# Shaping a nanobody against an antitoxin domain

The target is an antitoxin Xre/MbcA/ParS-like toxin-binding domain-containing protein from Pollutimonas, possibly just one domain of it: MDPIERILVVQHGIEAENFTNVAQSMRLSKERVAAILGMGASTLDRKIQTKKLLTTDQSERLVATAKLIGQVQTMVEESGDPKGFDAAQWFATWLDKPLSALGGHKPAEIMNTAEGRELVSKLLSTAQSGAYV

The starting binder is a nanobody (VHH): QVQLQESGGGLVQAGDSLRLSCTTSGSTRILQEMGWFRQAPGEEREFGASILTVGLSIYADSVKGRFTISRDNAKNTVYLQMNSLKAEDTAVYYCAARNDPFGSILSADVYWGQGTQVTVSS

This is the structural model for those sequences.
């Protein structure tokens, strides 16, 4: 197993301040990101203020979000024009767009489950293909 | 070709601090994940810390609270601040990076630096 791949499999809780960094990158409030990921906002704020760890479940949700943002960045770099592109902000905006593939539902509505995040990854790949067809 | 260059290693006393830096050349892309591994003589290379472009950081238990990873996305540079160093931190420290943390892209190779020696005397 590739050692770097092992570090992306969350084995322990990560520091709660990582949540703040991700939300800031997405240009979204902590409350909005918490709602998207199905996390309690007041409990999360307490963990951030006291510099505690997220639970393993909370950590997996946040790491998966960071990975999806990385997938968006890769998509733009493959298209050859990444200059000035903000992958986190684009992803945040895209999460709020109704998709016909979701029967008119938004990707944000399925981000609270691992299966939903896997589907979001597939939808991003399809969006890339459709953008060039 | 992507090349990683470490700096900041050396010989220090237990309790001292060191800051490692790793600078990327040969790439115009932001490297999605950057990190540090270490290898003591006769041991396997072990994970120390990693950081994603959005600032999400992950630490091995052996270094939590003592080491801090950070990055400068504009420079594709990663730093490791090592505090309260112990003799068991003696190792060659390797910078590592990859373009795609999801592993879904064929060009998602792991790039390694040559390593920098950190020696902590008691």
């Amino acid at each position: 197993m590739d050692p770097i791949e092992r570090i992306l499999v969350v084995q322990h809780g990560i520091e709660a301040e990582n949540f703040t960094n991700v939300a800031q990158s997405m240009r979204l409030s902590k409350e909005r990101v918490a709602a998207i990921l199905g996390m309690g906002a007041s409990t999360l704020d307490r963990k951030i203020q006291t510099k505690k760890l997220l639970t393993t479940d909370q950590s997996e949700r946040l790491v998966a979000t960071a990975k999806l943002i990385g997938q968006v960045q890769t998509m733009v770099e493959e298209s050859g024009d990444p200059k000035g592109f903000d992958a986190a902000q684009w992803f945040a905006t895209w999460l709020d767009k109704p998709l016909s593939a979701l029967g008119g539902h938004k990707p944000a509505e399925i981000m609270n489950t691992a299966e939903g995040r896997e589907l979001v990854s597939k939808l991003l790949s399809t969006a890339q293909s459709g953008a060039y067809v | 070709q992507v090349q990683l260059q470490e700096s900041g290693g050396g010989l220090v006393q237990a309790g001292d601090s060191l800051r490692l830096s790793c600078t990327t050349s040969g790439s115009t892309r932001i490297l999605q994940e950057m990190g540090w591994f270490r290898q003591a003589p006769g041991e396997e290379r072990e994970f120390g810390a990693s950081i994603l472009t959005v600032g999400l950081s992950i630490y091995a238990d052996s270094v939590k609270g003592r080491f801090t990873i950070s990055r400068d996305n504009a420079k594709n540079t990663v730093y490791l601040q090592m505090n309260s160093l112990k003799a068991e931190d003696t190792a060659v420290y390797y910078c590592a990076a990859r373009n795609d943390p999801f592993g879904s892209i064929l060009s998602a190779d792991v790039y390694w630096g040559q390593g920098t020696q950190v020696t902590v005397s008691s």

Numbering runs sequentially along each chain, not by an antibody scheme. All structures and outcomes here are computed predictions, and none has been tested by experiment.

The site is mostly helical. At the start, the binder's CDR2 loop rests L52, V54 and L56 on a largely nonpolar patch comprising target I14, N18, L62, V63, A66 and I69, while the backbone of binder S57 hydrogen-bonds to N18. From CDR1, Q32 lies against target G70 and R29 forms a salt bridge with target E77. From CDR3, F102 covers target K67 and L68.

Each round modifies the current lead, the best design so far, and is compared with it.

## Round 1: F102S

With F102S in CDR3, the design ranks far higher and becomes the current lead. The phenylalanine lay against target K67 and L68, whereas serine only grazes target S121. The binder also repositions, bringing its I58 onto target I14. The bulky ring may have been obstructing a better overall fit.

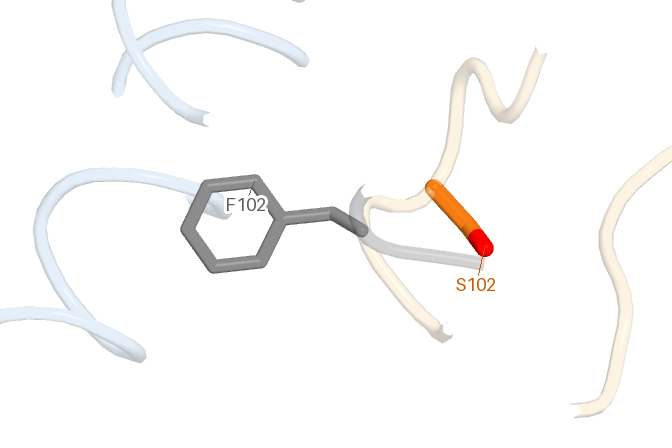
F102S, with the old binder overlaid on the new pose, the old side chain gray, the new one orange and no target residue (blue in these close-ups) near enough to draw. Here and below, any dashes link polar atoms that lie close in one sampled model; only those that persist from model to model count as bonds in the text.

## Round 2: T28I

The CDR1 substitution T28I weakens the modelled interaction and is dropped. Threonine brushed target E77, and isoleucine brushes E78 instead. The pose moves: binder F37 meets target I4, but binder R29 loses the salt bridge it has been making with target E78. The extra nonpolar bulk seems to gain little beside these acidic residues.

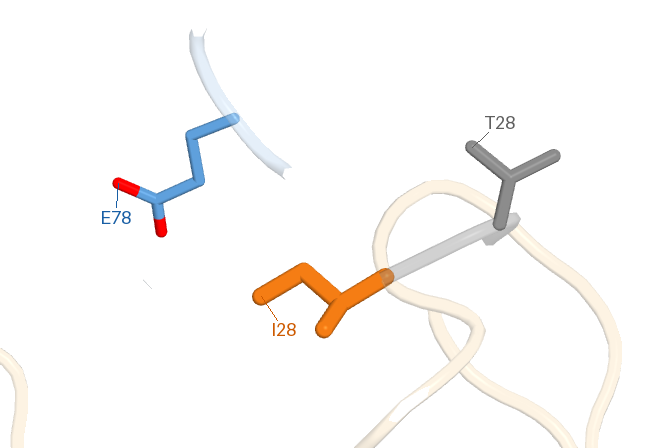
T28I near target E78, with the old binder overlaid on the new pose.

## Round 3: R29F and L52Y

Together, R29F in CDR1 and L52Y in CDR2 rank higher, and both are carried forward. F29 still lies against target E77 and E78, though without arginine's salt bridge. Y52 keeps leucine's contacts with target A66 and K67 and extends to V63. Binder V54 also settles against target S25, adding a backbone hydrogen bond. Broader packing may outweigh the lost charge pair, but neither substitution can be credited alone.

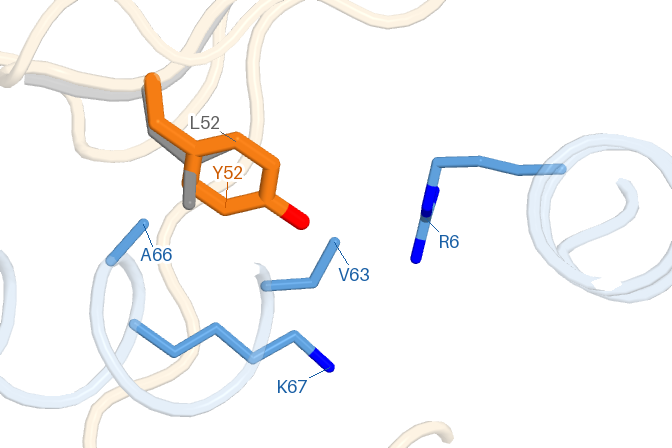
L52Y among target R6, V63, A66 and K67.

## Round 4: L56I

L56I in CDR2 makes the modelled interaction much weaker, so leucine stays. Isoleucine retains target N18, V22, L62, V63 and A66 but no longer reaches I14. Binder S57 loses a hydrogen bond to target N18, although binder G55 gains one to target N21. The two side chains are isomers, which suggests that shape matters here: branching next to the backbone probably fits this pocket poorly.

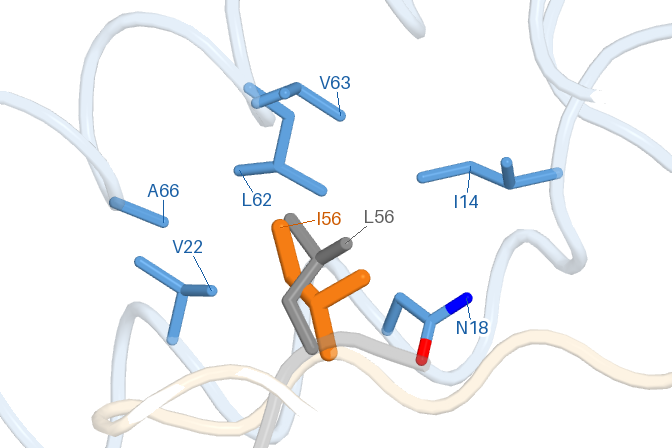
L56I among target I14, N18, V22, L62, V63 and A66.

## Round 5: Y52W

The Y52W variant ranks lower and is set aside. Tryptophan keeps target A66 and K67 but gives up V63. Binder L56 leaves target A66 and binder I30 leaves target E77, while the bond from binder G55 to target N21 appears again. The double ring may be too large to fit without disturbing its neighbours.

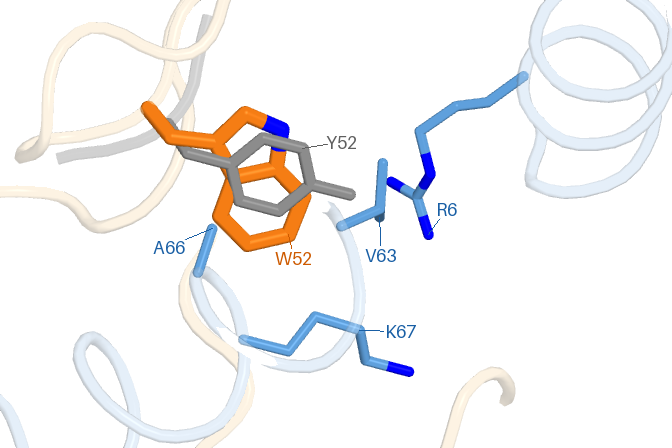
Y52W beside target R6, V63, A66 and K67.

## Round 6: V54M and L56S

Pairing V54M with L56S in CDR2 sends the design far down the ranking, and neither is kept. No reliable binding pose emerges. In the current lead, V54 touches target S25, A66 and I69, and L56 fills the neighbouring pocket. Small, polar serine would probably leave that pocket empty, though methionine may share the blame.

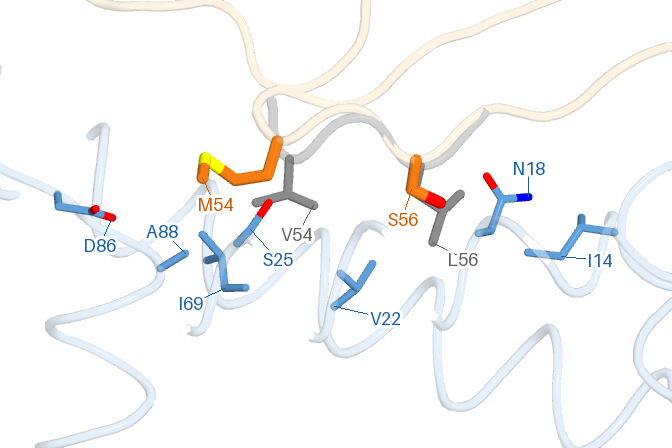
V54M and L56S overlaid on the earlier pose, near target I14, N18, V22, S25 and I69.

## Round 7: N99R

The modelled interaction gets stronger with N99R in CDR3, giving a new lead. Asparagine had no consistent partner, but the long, positive arginine reaches target E77 and forms a salt bridge, the likely source of the gain. Binder G55 also bonds to target N21. Some packing is lost: binder I30 from target E77, Y52 from V63, and L56 from A66.

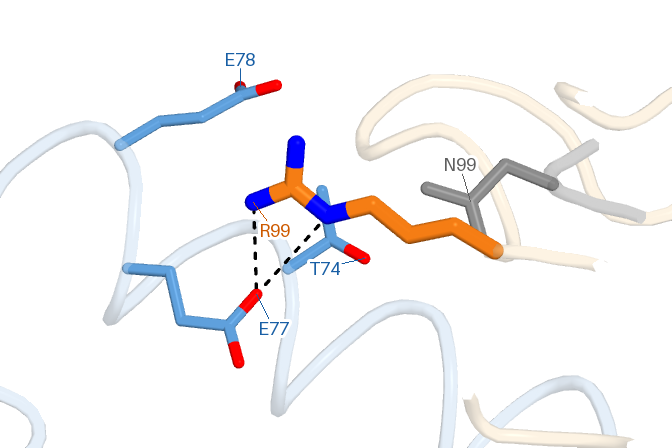
N99R near target T74, E77 and E78.

## Round 8: Y52K and A97Y

A design carrying Y52K in CDR2 and A97Y in CDR3 ranks much lower and is discarded. Its pose is too uncertain to read contacts from. Previously, Y52 rested on target A66 and A97 had no stable contact. Lysine would bring positive charge near target R6 and K67, and tyrosine might crowd the base of CDR3; either could be responsible.

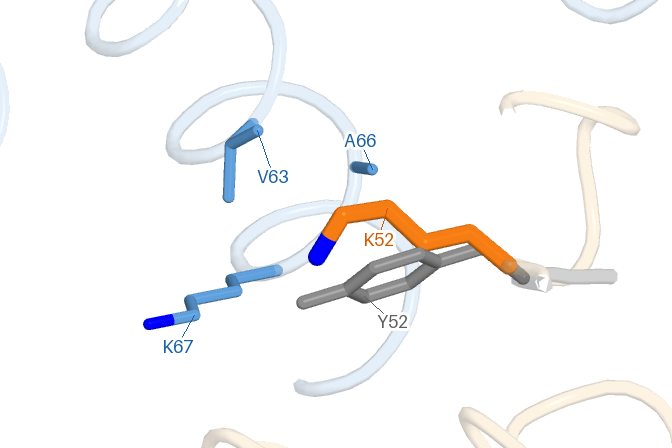
Y52K overlaid on the earlier pose, beside target V63, A66 and K67.

## Round 9: L56F and V110F

L56F, combined with V110F in CDR3, greatly weakens the modelled interaction, and the current lead stands. F56 remains in the pocket but trades target L62 for A66. Position 110, previously without a steady partner, now touches target M1. A rigid ring may fit the pocket less well than leucine, although the two effects cannot be separated.

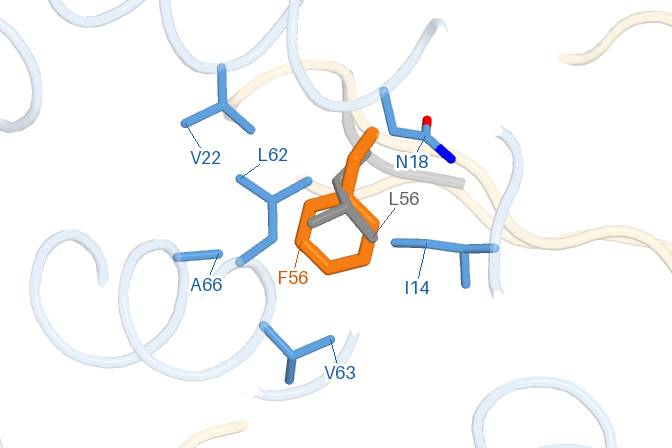
L56F among target I14, N18, V22, L62, V63 and A66.

## Round 10: I58N and R99F

The ranking falls steeply with I58N in CDR2 and R99F in CDR3, so both are dropped. N58 still touches target I14, but sets a polar amide against a hydrocarbon side chain. F99 lies on target T74 and cannot form the E77 salt bridge. CDR2 also loses packing on target S25 and its bond to N21, and modest packing gains elsewhere evidently do not compensate.

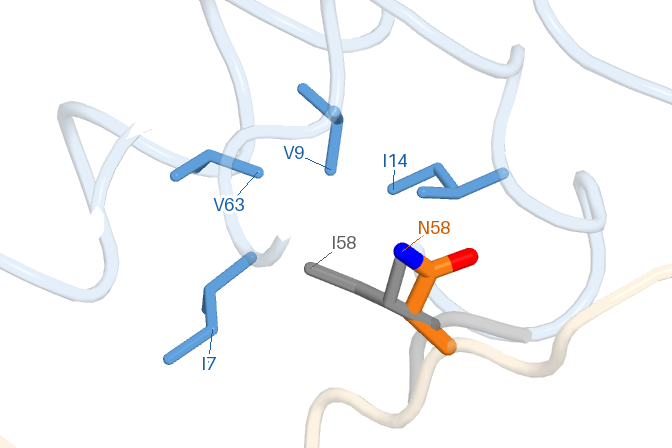
I58N near target I7, V9, I14 and V63.

## Round 11: R99Q

On its own, R99Q ranks lower, and arginine is retained. Glutamine hydrogen-bonds to target T74 in place of the salt bridge to E77. Binder L56 regains target A66, while binder G55 loses target N21. This single substitution supports the idea that position 99 benefits from charge and reach, beyond mere polarity.

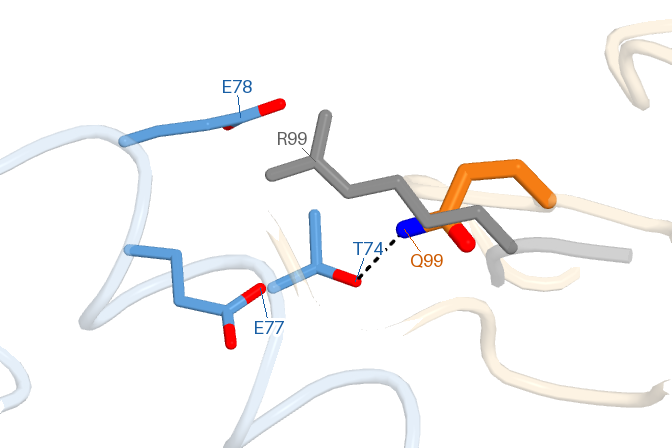
R99Q near target T74, E77 and E78.

## Round 12: Y52D and S102V

With Y52D and S102V, the modelled interaction is far weaker, and neither is carried forward. Aspartate scarcely reaches target A66, where tyrosine made solid contact. Valine sits against target Q71 and T74, whereas serine only skimmed Q71. Lost packing at 52 is a plausible cause, but nonpolar bulk at 102 may also hurt.

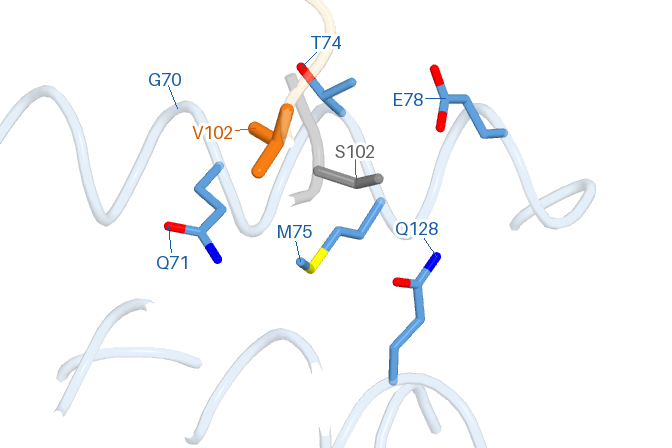
S102V near target G70, Q71, T74, M75 and E78.

## Round 13: G103K

G103K in CDR3 leaves the ranking about level, and the current lead is unchanged. Neither glycine nor lysine holds a contact with the target, although framework residue F47 now touches target M1. A positive charge near an acidic surface seems to offer little unless it finds a partner.

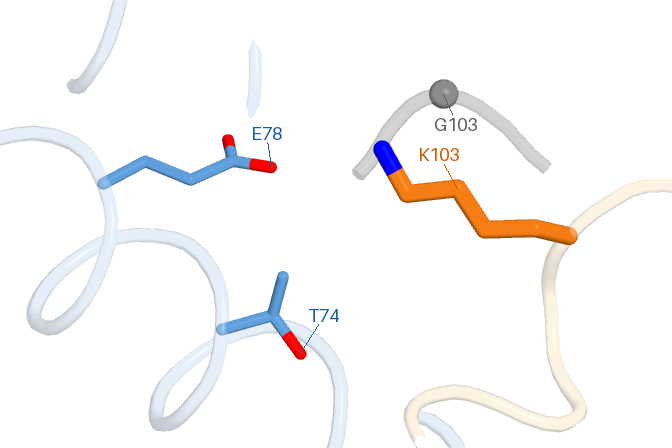
G103K near target T74 and E78, with the old binder overlaid on the new pose.

## Round 14: S57L

The modelled interaction holds roughly steady with S57L in CDR2, which is not adopted. Leucine loses serine's side-chain hydrogen bond to target N18 but preserves the backbone one, and binder I105 gains contact with target S121. The hydroxyl therefore appears dispensable, or its loss is offset.

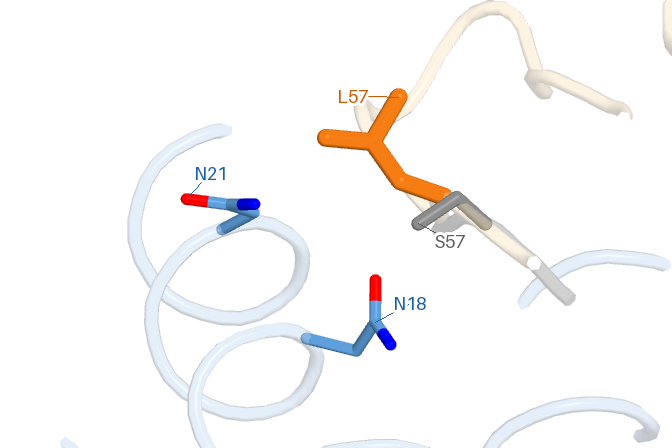
S57L beside target N18 and N21.

## Round 15: S57T

S57T ranks higher and takes over as the current lead. Threonine bonds to target N18 through both backbone and side chain, just as serine does, so the contacts do not explain the gain. Its extra methyl group might help hold the hydroxyl and backbone in place.

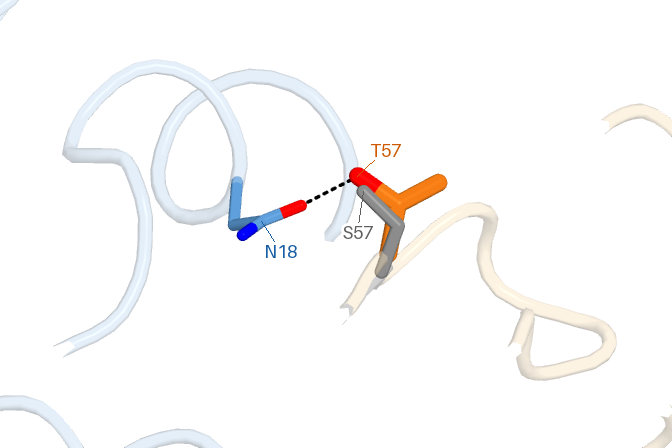
S57T beside target N18.

## Round 16: L56N and Y59F

The CDR2 pair L56N and Y59F ranks far lower and is not kept. The prediction settles on no dependable pose. Y59 only brushed target V9 and E15, whereas L56 was nestled among target I14, N18, V22, L62 and V63. A polar amide in that mostly nonpolar pocket is the likelier cause, though it is not tested alone.

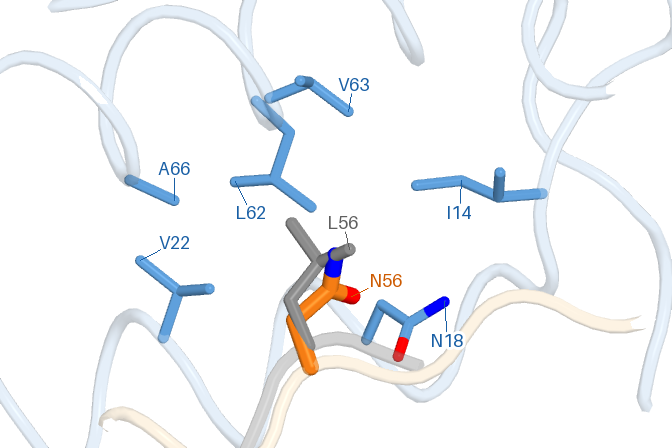
L56N overlaid on the earlier pose, among target I14, N18, V22, L62, V63 and A66.

## Round 17: S50E and R99T

S50E in CDR2 together with R99T sharply weakens the modelled interaction, and both are dropped. Glutamate forms a salt bridge with target R6, where serine had no regular contact. Threonine, however, gives up target E77 and only grazes T74. Binder D100 loses its hold on target G70 and T74, and binder G55 its bond to target N21. A new salt bridge need not make up for losses elsewhere.

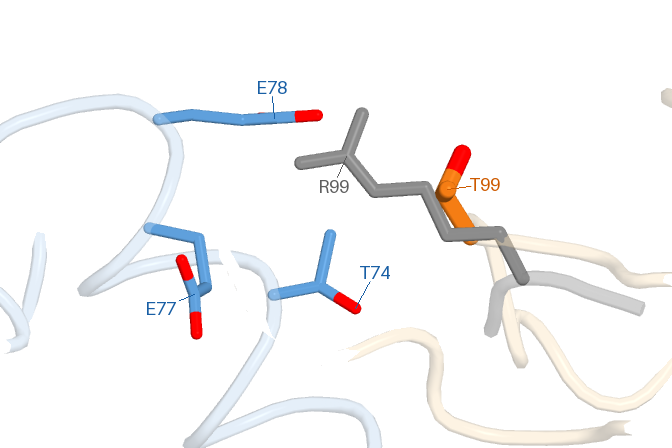
R99T near target T74, E77 and E78.

## Round 18: A96F and P101N

A96F and P101N, both in CDR3, lift the ranking and are carried forward. F96 lightly touches target R6, where alanine had no steady contact, and N101 skims target Q71 and T74 as proline did. The clearest change is indirect: binder R98 gains a salt bridge with target D2. Either substitution might adjust the loop to allow this.

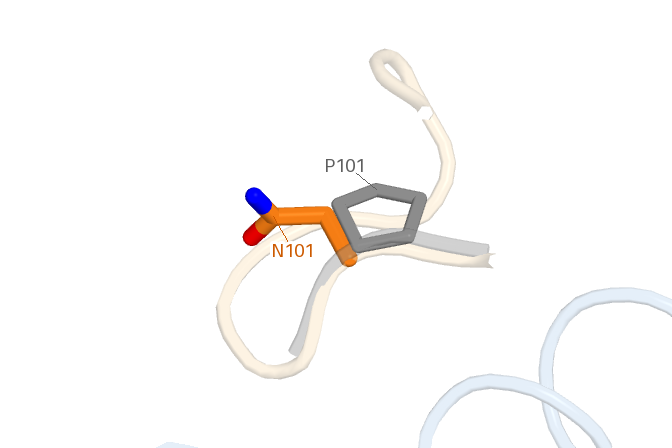
P101N, with no target residue near enough to draw.

## The resulting design

The best design overall comes from round 18 and carries R29F, L52Y, S57T, A96F, N99R, P101N and F102S. It ranks far above the start, with a confidently predicted interface.

Its sequence is: QVQLQESGGGLVQAGDSLRLSCTTSGSTFILQEMGWFRQAPGEEREFGASIYTVGLTIYADSVKGRFTISRDNAKNTVYLQMNSLKAEDTAVYYCFARRDNSGSILSADVYWGQGTQVTVSS

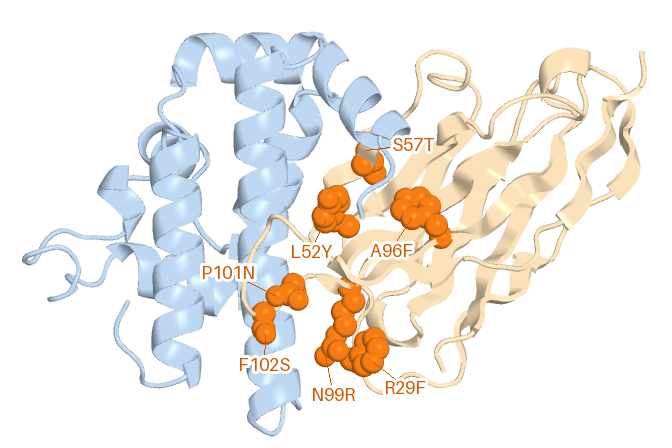
The whole final complex, with the target pale blue, the binder pale orange and side chains that differ from the start as orange spheres.

## What this target wants from a binder

The predictions favor a closely fitted, nonpolar CDR2. Leucine is preferred at binder position 56, against target I14, N18, V22, L62 and V63. It is flanked by V54 on target S25 and I69, and by I58 on target V9, V10 and I14. Tyrosine suits position 52, where it finally rests on target A66 and hydrogen-bonds to R6. Threonine is favored at 57, bonding to target N18.

In CDR3, the predictions favor arginine at 99 to reach target E77, and serine over phenylalanine at 102, where it ends up hydrogen-bonded to target Q71 and E78. Binder R98 and E33 pair with target D2 and R6, respectively. Binder F29 on target E77, and framework F37 and F47 on the target's N-terminal stretch, add packing.

The substitutions to avoid, by these predictions, are isoleucine at 28 or 56, tryptophan at 52 and glutamine at 99. On the less certain evidence of paired substitutions, so are polar or aromatic residues at 56, charged residues at 52, a polar residue at 58 and other neutral residues at 99.